A nanobody against a NifB/NifX family protein

A phenylalanine on one of the target's strands offers a binder two things: a ring to lean on and a backbone to pair with. Around it lie a short loop and a helix. The target is a NifB/NifX family molybdenum-iron cluster-binding protein from an uncultured Cohaesibacter species, and our binder is a nanobody. Every structure and outcome here is computed, with nothing measured at the bench.

Here is the target: MKIAISTTGNDLSAPVEPKFGRTPYFLIFDTETNTFELIENTMREATGGAGIKAAETIVKRKAQCVITGDCGPKALHALKRSGIKILSAKDVLVSEAIDLCHSNALIEL

And here is the starting nanobody: DVQLVESGGGLVQPGGSLRLSCAASESIVSTNDMAWYRQGPGEQRELVAVIKVNGIQLYADSVKGRFTISRDNAKNMVYLLMSNLRPEDTAVYYCNRFGREPWGQGTQVTVSS

Structure prediction before any mutation:
């Protein structure tokens, strides 16, 4: 399963970014291989639809789950319509969010 | 103070293998997530592999299937077994408590024909 995690930094030790559409990076974590890839969110400064464009990026990367601090209603609807689960993680590092996800400790949005 | 000493680097041909070692001055390996980072010329330091306290191993996609992180808690050692090395793996490699100070001096790996 591929999980997309919004983050402010460039590796697993960075914090989860609270704002899904404006996050500087997405970290794509593959739970089957325990591998990760960092993706810059080039659409984060779009004048409109940043959340929708971020959701399109997640769909293209075939993630089945998103971990973020918060998610605007349009992006949330787009992700859910694509069959993508959205989990909330606040005030944690990316690595901690992955651990919480493995233990089913995150709240679904 | 924690000290981290990396060793095992060197010059290898593409397709070659190396095993990096990291000695910690205190008993920190069993109680911390430990990581290998690397920094190529003119590049930012990037995370390569993590071994978590619970034993789960995580890897950058760029080294998938080629690198293996391991540890020896009794010896307070962390290892990185690198195989099928490519020129783009050329970097200084650092062992670390998952991005926390202090950093060691690193060990140079050069992959060149």
């Amino acid at each position: 399963m591929k999980i997309a995690i919004s983050t402010t930094g460039n590796d697993l030790s960075a914090p989860v970014e609270p704002k899904f559409g404006r996050t500087p990076y997405f970290l794509i974590f593959d739970t089957e291989t325990n591998t990760f890839e960092l993706i810059e969110n080039t659409m984060r400064e779009a004048t409109g639809g940043a959340g929708i464009k971020a959701a399109e990026t997640i769909v293209k990367r075939k993630a089945q789950c998103v971990i973020t601090g918060d998610c605007g209603p349009k992006a949330l609807h787009a992700l859910k319509r694509s069959g993508i689960k959205i989990l909330s993680a606040k005030d944690v590092l990316v690595s901690e969010a992955i651990d919480l996800c493995h233990s089913n400790a995150l709240i679904e949005l | 103070d924690v000290q981290l000493v990396e060793s095992g680097g060197g010059l290898v041909q593409p397709g070659g293998s190396l095993r990096l070692s990291c000695a910690a001055s205190e008993s920190i390996v069993s109680t911390n997530d430990m990581a290998w980072y690397r920094q190529g010329p003119g590049e930012q330091r990037e995370l390569v592999a993590v071994i978590k306290v619970n034993g789960i191993q995580l890897y950058a996609d760029s080294v998938k299937g080629r690198f293996t992180i391991s540890r020896d808690n009794a010896k307070n050692m962390v290892y990185l077994l690198m195989s099928n090395l490519r020129p783009e793996d050329t970097a200084v490699y650092y062992c670390n408590r998952f991005g926390r100070e202090p950093w060691g001096q690193g060990t140079q790996v050069t992959v060149s024909s």

Numbering runs sequentially along each chain, without any antibody scheme. That phenylalanine is the target's F36. At the start, the binder's Y59 and D61 pair with its backbone, while L47 and A60 rest against it. The binder's F98 lies on the target's L12, S13 and S95, and its K52 forms a salt bridge with D99 on the target's helix. Each step makes one or more swaps in the current lead, the best design so far.

We begin with I56->A in CDR2. Per the model, binding moves neither up nor down. The isoleucine only grazes the target's N34, so alanine has little to lose. The binder's R45 picks up a backbone hydrogen bond to the target's N10, but we keep the starting design.

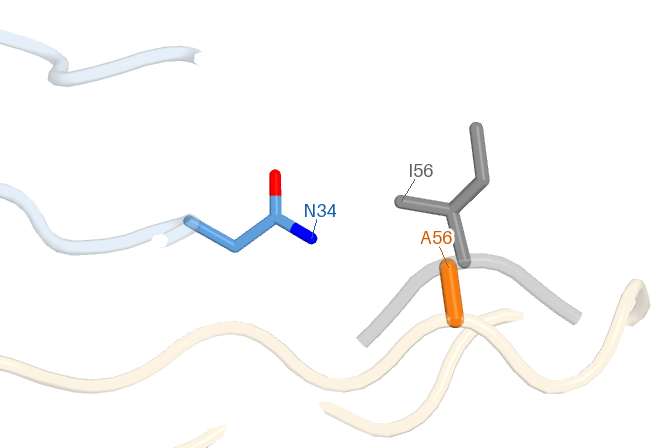
I56->A beside the target's N34, with the old side chain gray, the new one orange and target residues blue. These views use one predicted model apiece and draw its polar contacts as dashes; the text goes by what most predictions agree on, which may be fewer bonds.

Next come I56->L, L58->M and Y59->I, all in CDR2. So here's the deal: this variant is predicted to bind better. L56 brushes the target's N34 and H102, and I59 keeps the backbone pairing with N34 and F36. Methionine at 58 still touches the target's L12 and F29, but trades N34 for F36 and I98. A flexible, unbranched chain plausibly suits that hydrophobic patch, though this step cannot apportion the credit. All three swaps enter the current lead.

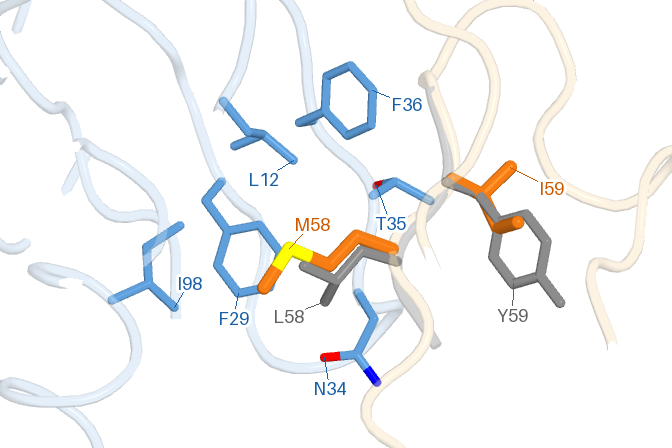
L58->M and Y59->I with the target's L12, F29, N34, T35, F36 and I98.

Now R100->K, in CDR3. Basically, it pushes predicted binding nowhere. Both residues are positive and neither holds a steady contact with the target, so arginine stays.

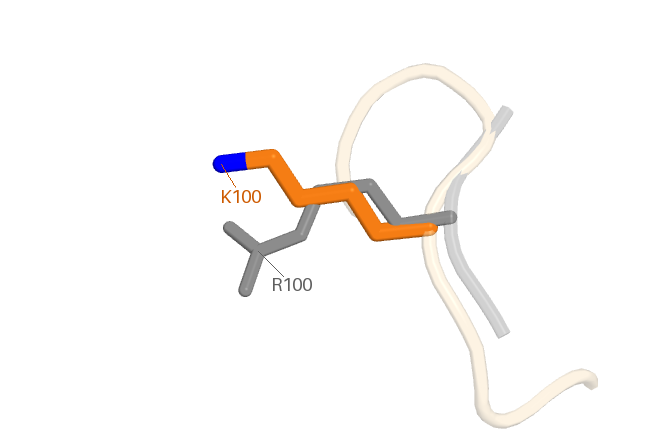
R100->K, with no target residue near enough to draw.

Carrying V50->I, N54->L and L56->A in CDR2, the binder forms a weaker predicted interaction than the current lead. The original residues only skim the target, V50 at L12, N54 at D99 and L56 at N34 and H102. The variant has no reliable pose, so its contacts cannot tell us which swap hurts. We drop all three.

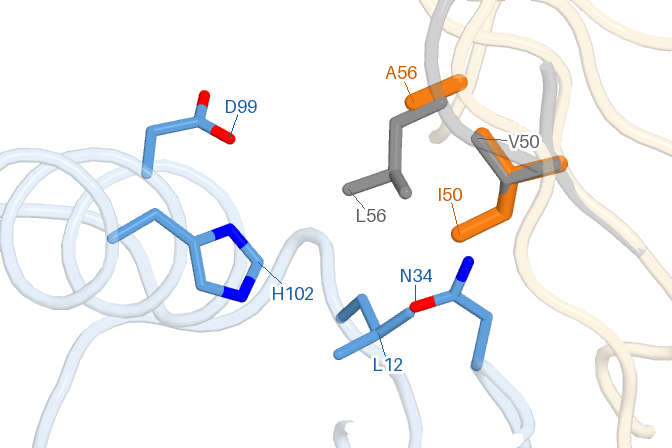
V50->I and L56->A with the target's L12, N34, D99 and H102.

After M58->Q alone, modelled binding moves sharply downward, and the model cannot place the binder with confidence. Glutamine is about as long as methionine but ends in a polar amide. Among the target's L12, F29, F36 and I98, that amide would probably shed water and find no hydrogen-bonding partner in return. Methionine stays.

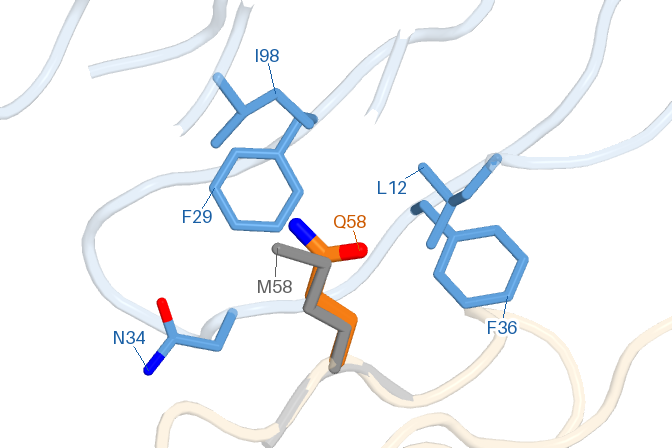
M58->Q, laid onto the earlier design's pose, with the target's L12, F29, N34, F36 and I98.

What about L56->Q, M58->F and I59->Y? This variant is predicted to bind far worse, again without a dependable pose. Phenylalanine keeps position 58 hydrophobic, but a rigid ring may not fit where methionine bends. With two other swaps present, that remains a guess, and the current lead stands.

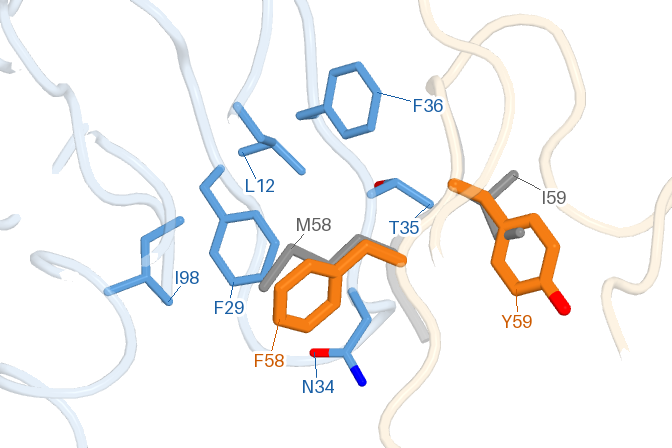
M58->F and I59->Y with the target's L12, F29, N34, T35, F36 and I98.

Over in CDR1, S30->R leaves predicted binding about where it was. Neither the small serine nor the long, charged arginine engages the target steadily, and we keep serine.

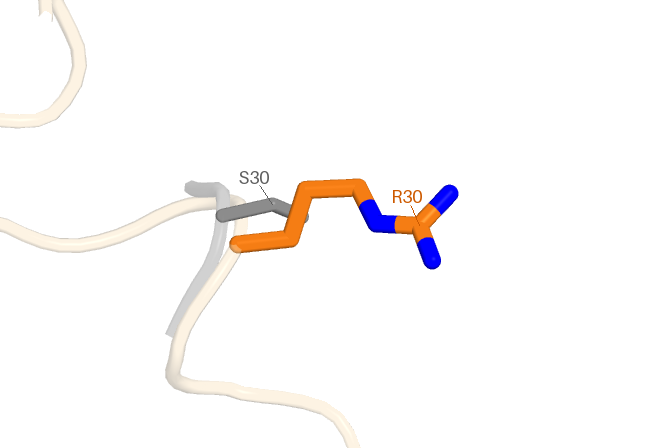
S30->R, with no target residue within drawing range.

Carrying M58->I in CDR2 and F98->R in CDR3, the binder is expected to hold the target far more weakly. No trustworthy pose emerges. Isoleucine is shorter than methionine and branched, while arginine brings a charge to where a ring lay on the target's L12, S13 and S95. Either could be responsible, and neither is kept.

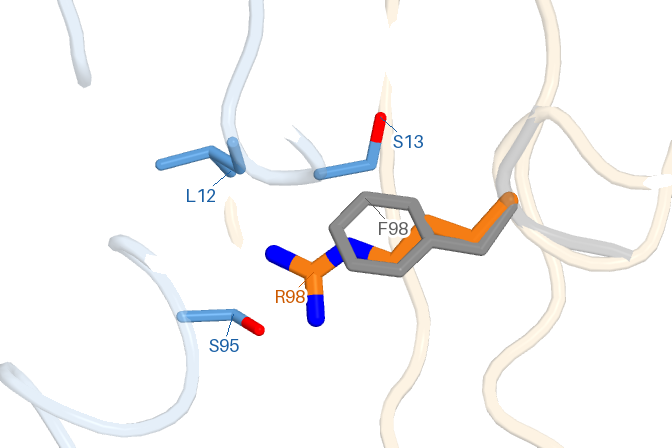
F98->R, laid onto the earlier design's pose, with the target's L12, S13 and S95.

Now I59->Y by itself. Per the model, binding moves upward. The backbone pairing with the target's N34 and F36 is unchanged, and the binder's M58 even loses touch with F36, so the contacts don't explain the gain. It does suggest that tyrosine was not the trouble when it came with Q56 and F58. Y59 joins the current lead.

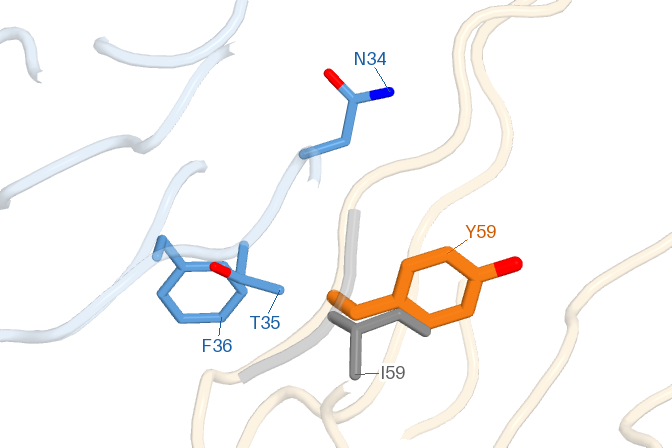
I59->Y along the target's N34, T35 and F36.

Take N54->D, L56->K and Y59->F together, all in CDR2. The prediction is far worse binding. In the current lead, N54 hydrogen-bonds to the target's D99. Aspartate loses that bond, plausibly because two negative charges repel. K56 only grazes the target's D99 and H102, F59 preserves the backbone pairing, and M58 comes off the target's I98. Aspartate is the natural suspect, but it is not tested alone. We discard the set.

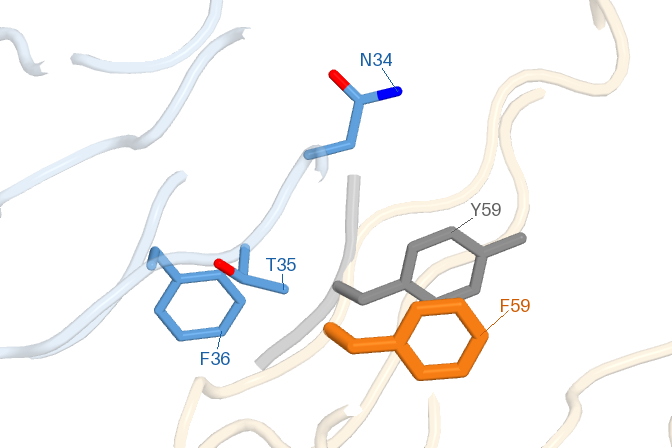
Y59->F along the target's N34, T35 and F36.

Back in CDR3, F98->T pushes predicted binding strongly upward. Where the ring simply lay on the target's L12, S13 and S95, threonine pairs backbone to backbone with L12 and S13, and its side chain hydrogen-bonds to S13. The whole pose shifts. The framework's Y37 and R45 now hydrogen-bond to the target's N10, while the binder's L47, M58 and K64 give up the target's D11, L12 and T33 respectively. A small polar residue seems to let the two backbones close in. T98 goes into the current lead.

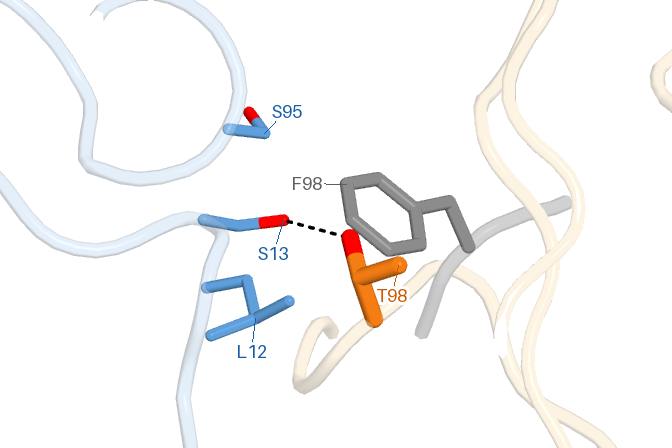
F98->T with the target's L12, S13 and S95.

Next door, R97->Y gives a far weaker predicted interaction than the current lead. R97 makes a backbone hydrogen bond to the target's S13, whereas tyrosine makes no lasting contact. The binder's V50 and M58 gain the target's L12, but T98 loses its pairing with L12, Y37 its bond to N10, and M58 its hold on I98. Arginine may help position this stretch of CDR3, and it stays.

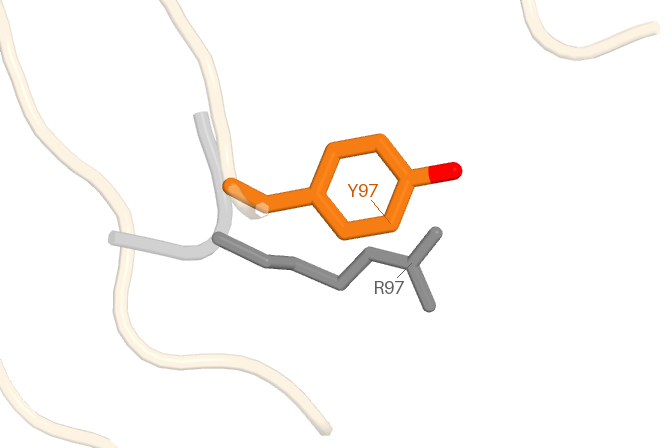
R97->Y, with no target residue close enough to appear.

With D33->E in CDR1 and R97->N in CDR3, modelled binding moves far downward. The binder's D33 sits near a like charge, the target's D99, and glutamate instead hydrogen-bonds to the target's S95, as K52 now does too. But N97 loses the bond to the target's S13, and Y37 slips from the target's N10 to D11. The echo of the previous step points toward losing arginine, although glutamate is not cleared. Neither swap is kept.

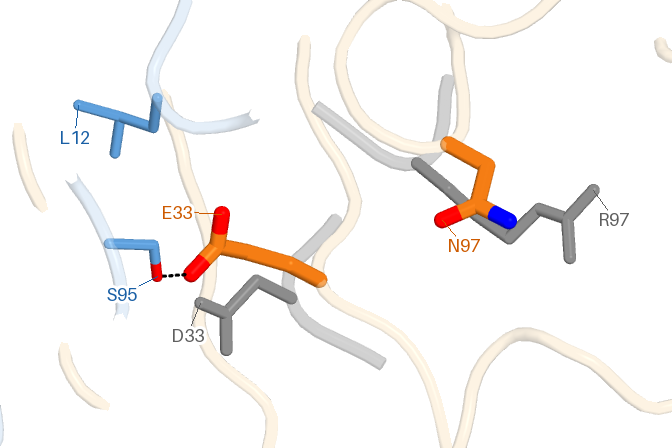
D33->E and R97->N with the target's L12 and S95.

Here's the deal with Q57->F and Y59->I in CDR2: the variant is predicted to bind better. Glutamine scarcely reaches the target's N34, while phenylalanine settles against it, and I59 maintains the backbone pairing. The binder's N54 regains its bond to the target's D99, though D61 and K64 lose hydrogen bonds to the target's T35 and T33. Since tyrosine beat isoleucine at 59 earlier, the new ring is a tempting explanation, but the pose has shifted since then and the swaps come together. Both enter the current lead.

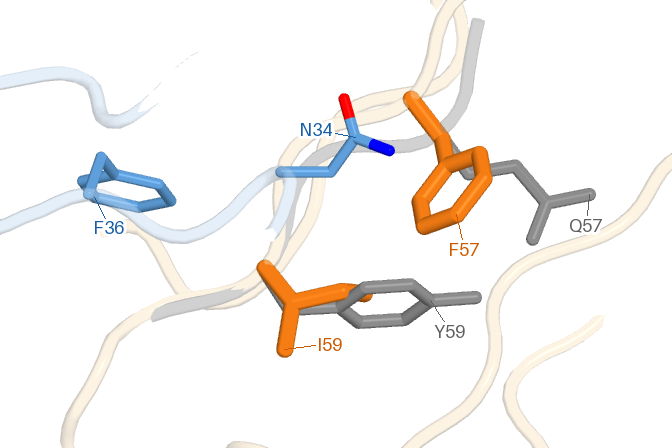
Q57->F and Y59->I with the target's N34 and F36.

Basically, R97->K with R100->L in CDR3 sends predicted binding steeply downward. In the current lead both arginines meet the target's S13, R97 through a backbone hydrogen bond and R100 by resting against it. The variant has no convincing pose. Lysine preserves the charge at 97, so either charge alone is insufficient there or the leucine does the damage. Both arginines stay.

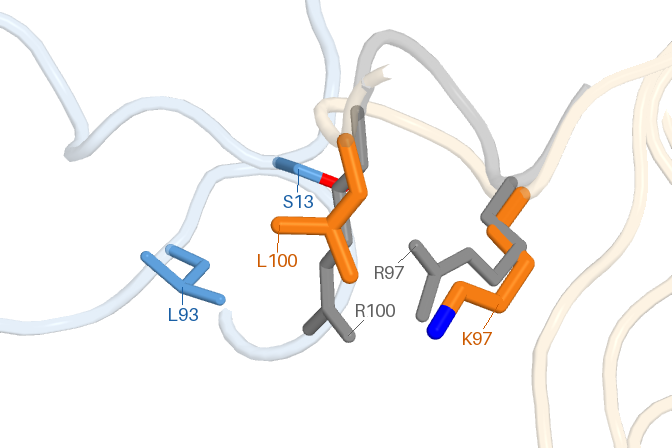
R97->K and R100->L, laid onto the earlier design's pose, with the target's S13 and L93.

Carrying T98->Y, the binder forms a far weaker predicted interaction. Tyrosine looks well connected, lying on the target's L12, S13 and S95 and hydrogen-bonding to the backbone of L12 and S13. Yet the backbone-to-backbone pairing is gone, and the binder's Y37 and R97 let go of the target's N10 and S13. As with phenylalanine, a bulky ring apparently holds the chains apart. Threonine stays.

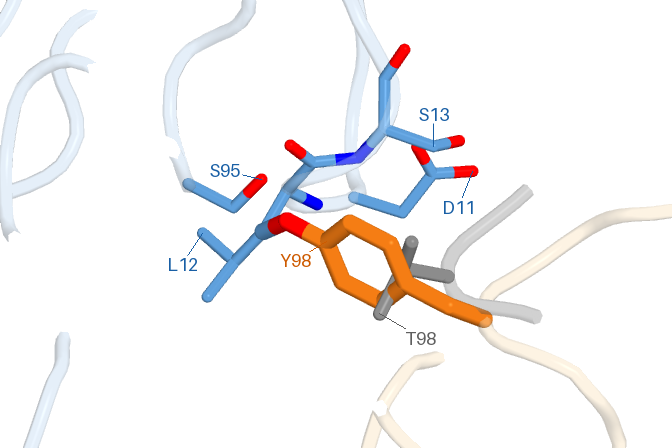
T98->Y with the target's D11, L12, S13 and S95.

The best design overall is therefore the lead that emerged from Q57->F and Y59->I. It differs from the start by I56->L, Q57->F, L58->M, Y59->I and F98->T, and is predicted to bind far better, with a confidently modelled interface.

Its sequence is: DVQLVESGGGLVQPGGSLRLSCAASESIVSTNDMAWYRQGPGEQRELVAVIKVNGLFMIADSVKGRFTISRDNAKNMVYLLMSNLRPEDTAVYYCNRTGREPWGQGTQVTVSS

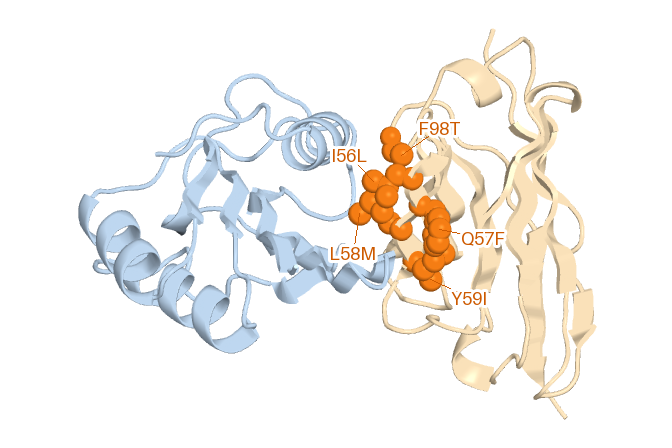
The whole final complex, with the target pale blue, the binder pale orange and the side chains that differ from the start as orange spheres.

So what does this target want? The predictions favor backbone pairing in two places. At the target's N34 and F36, the binder's positions 59 and 61 do the work, and either isoleucine or tyrosine can serve at 59. At the target's L12 and S13, they favor a small polar threonine at 98 with arginine at 97, supported by Y37 and R45 on the target's N10. Between these sites, they favor a flexible, hydrophobic methionine at 58 against the target's L27, F29, F36 and I98. Around the edge, the best design sets K52 and N54 against the target's D99, L56 on H102 and F57 on N34, though none of these is tested alone.

The predictions argue against a polar amide at 58, an aromatic ring at 98 and replacing R97, and, less certainly, against a negative charge at 54 facing the target's D99.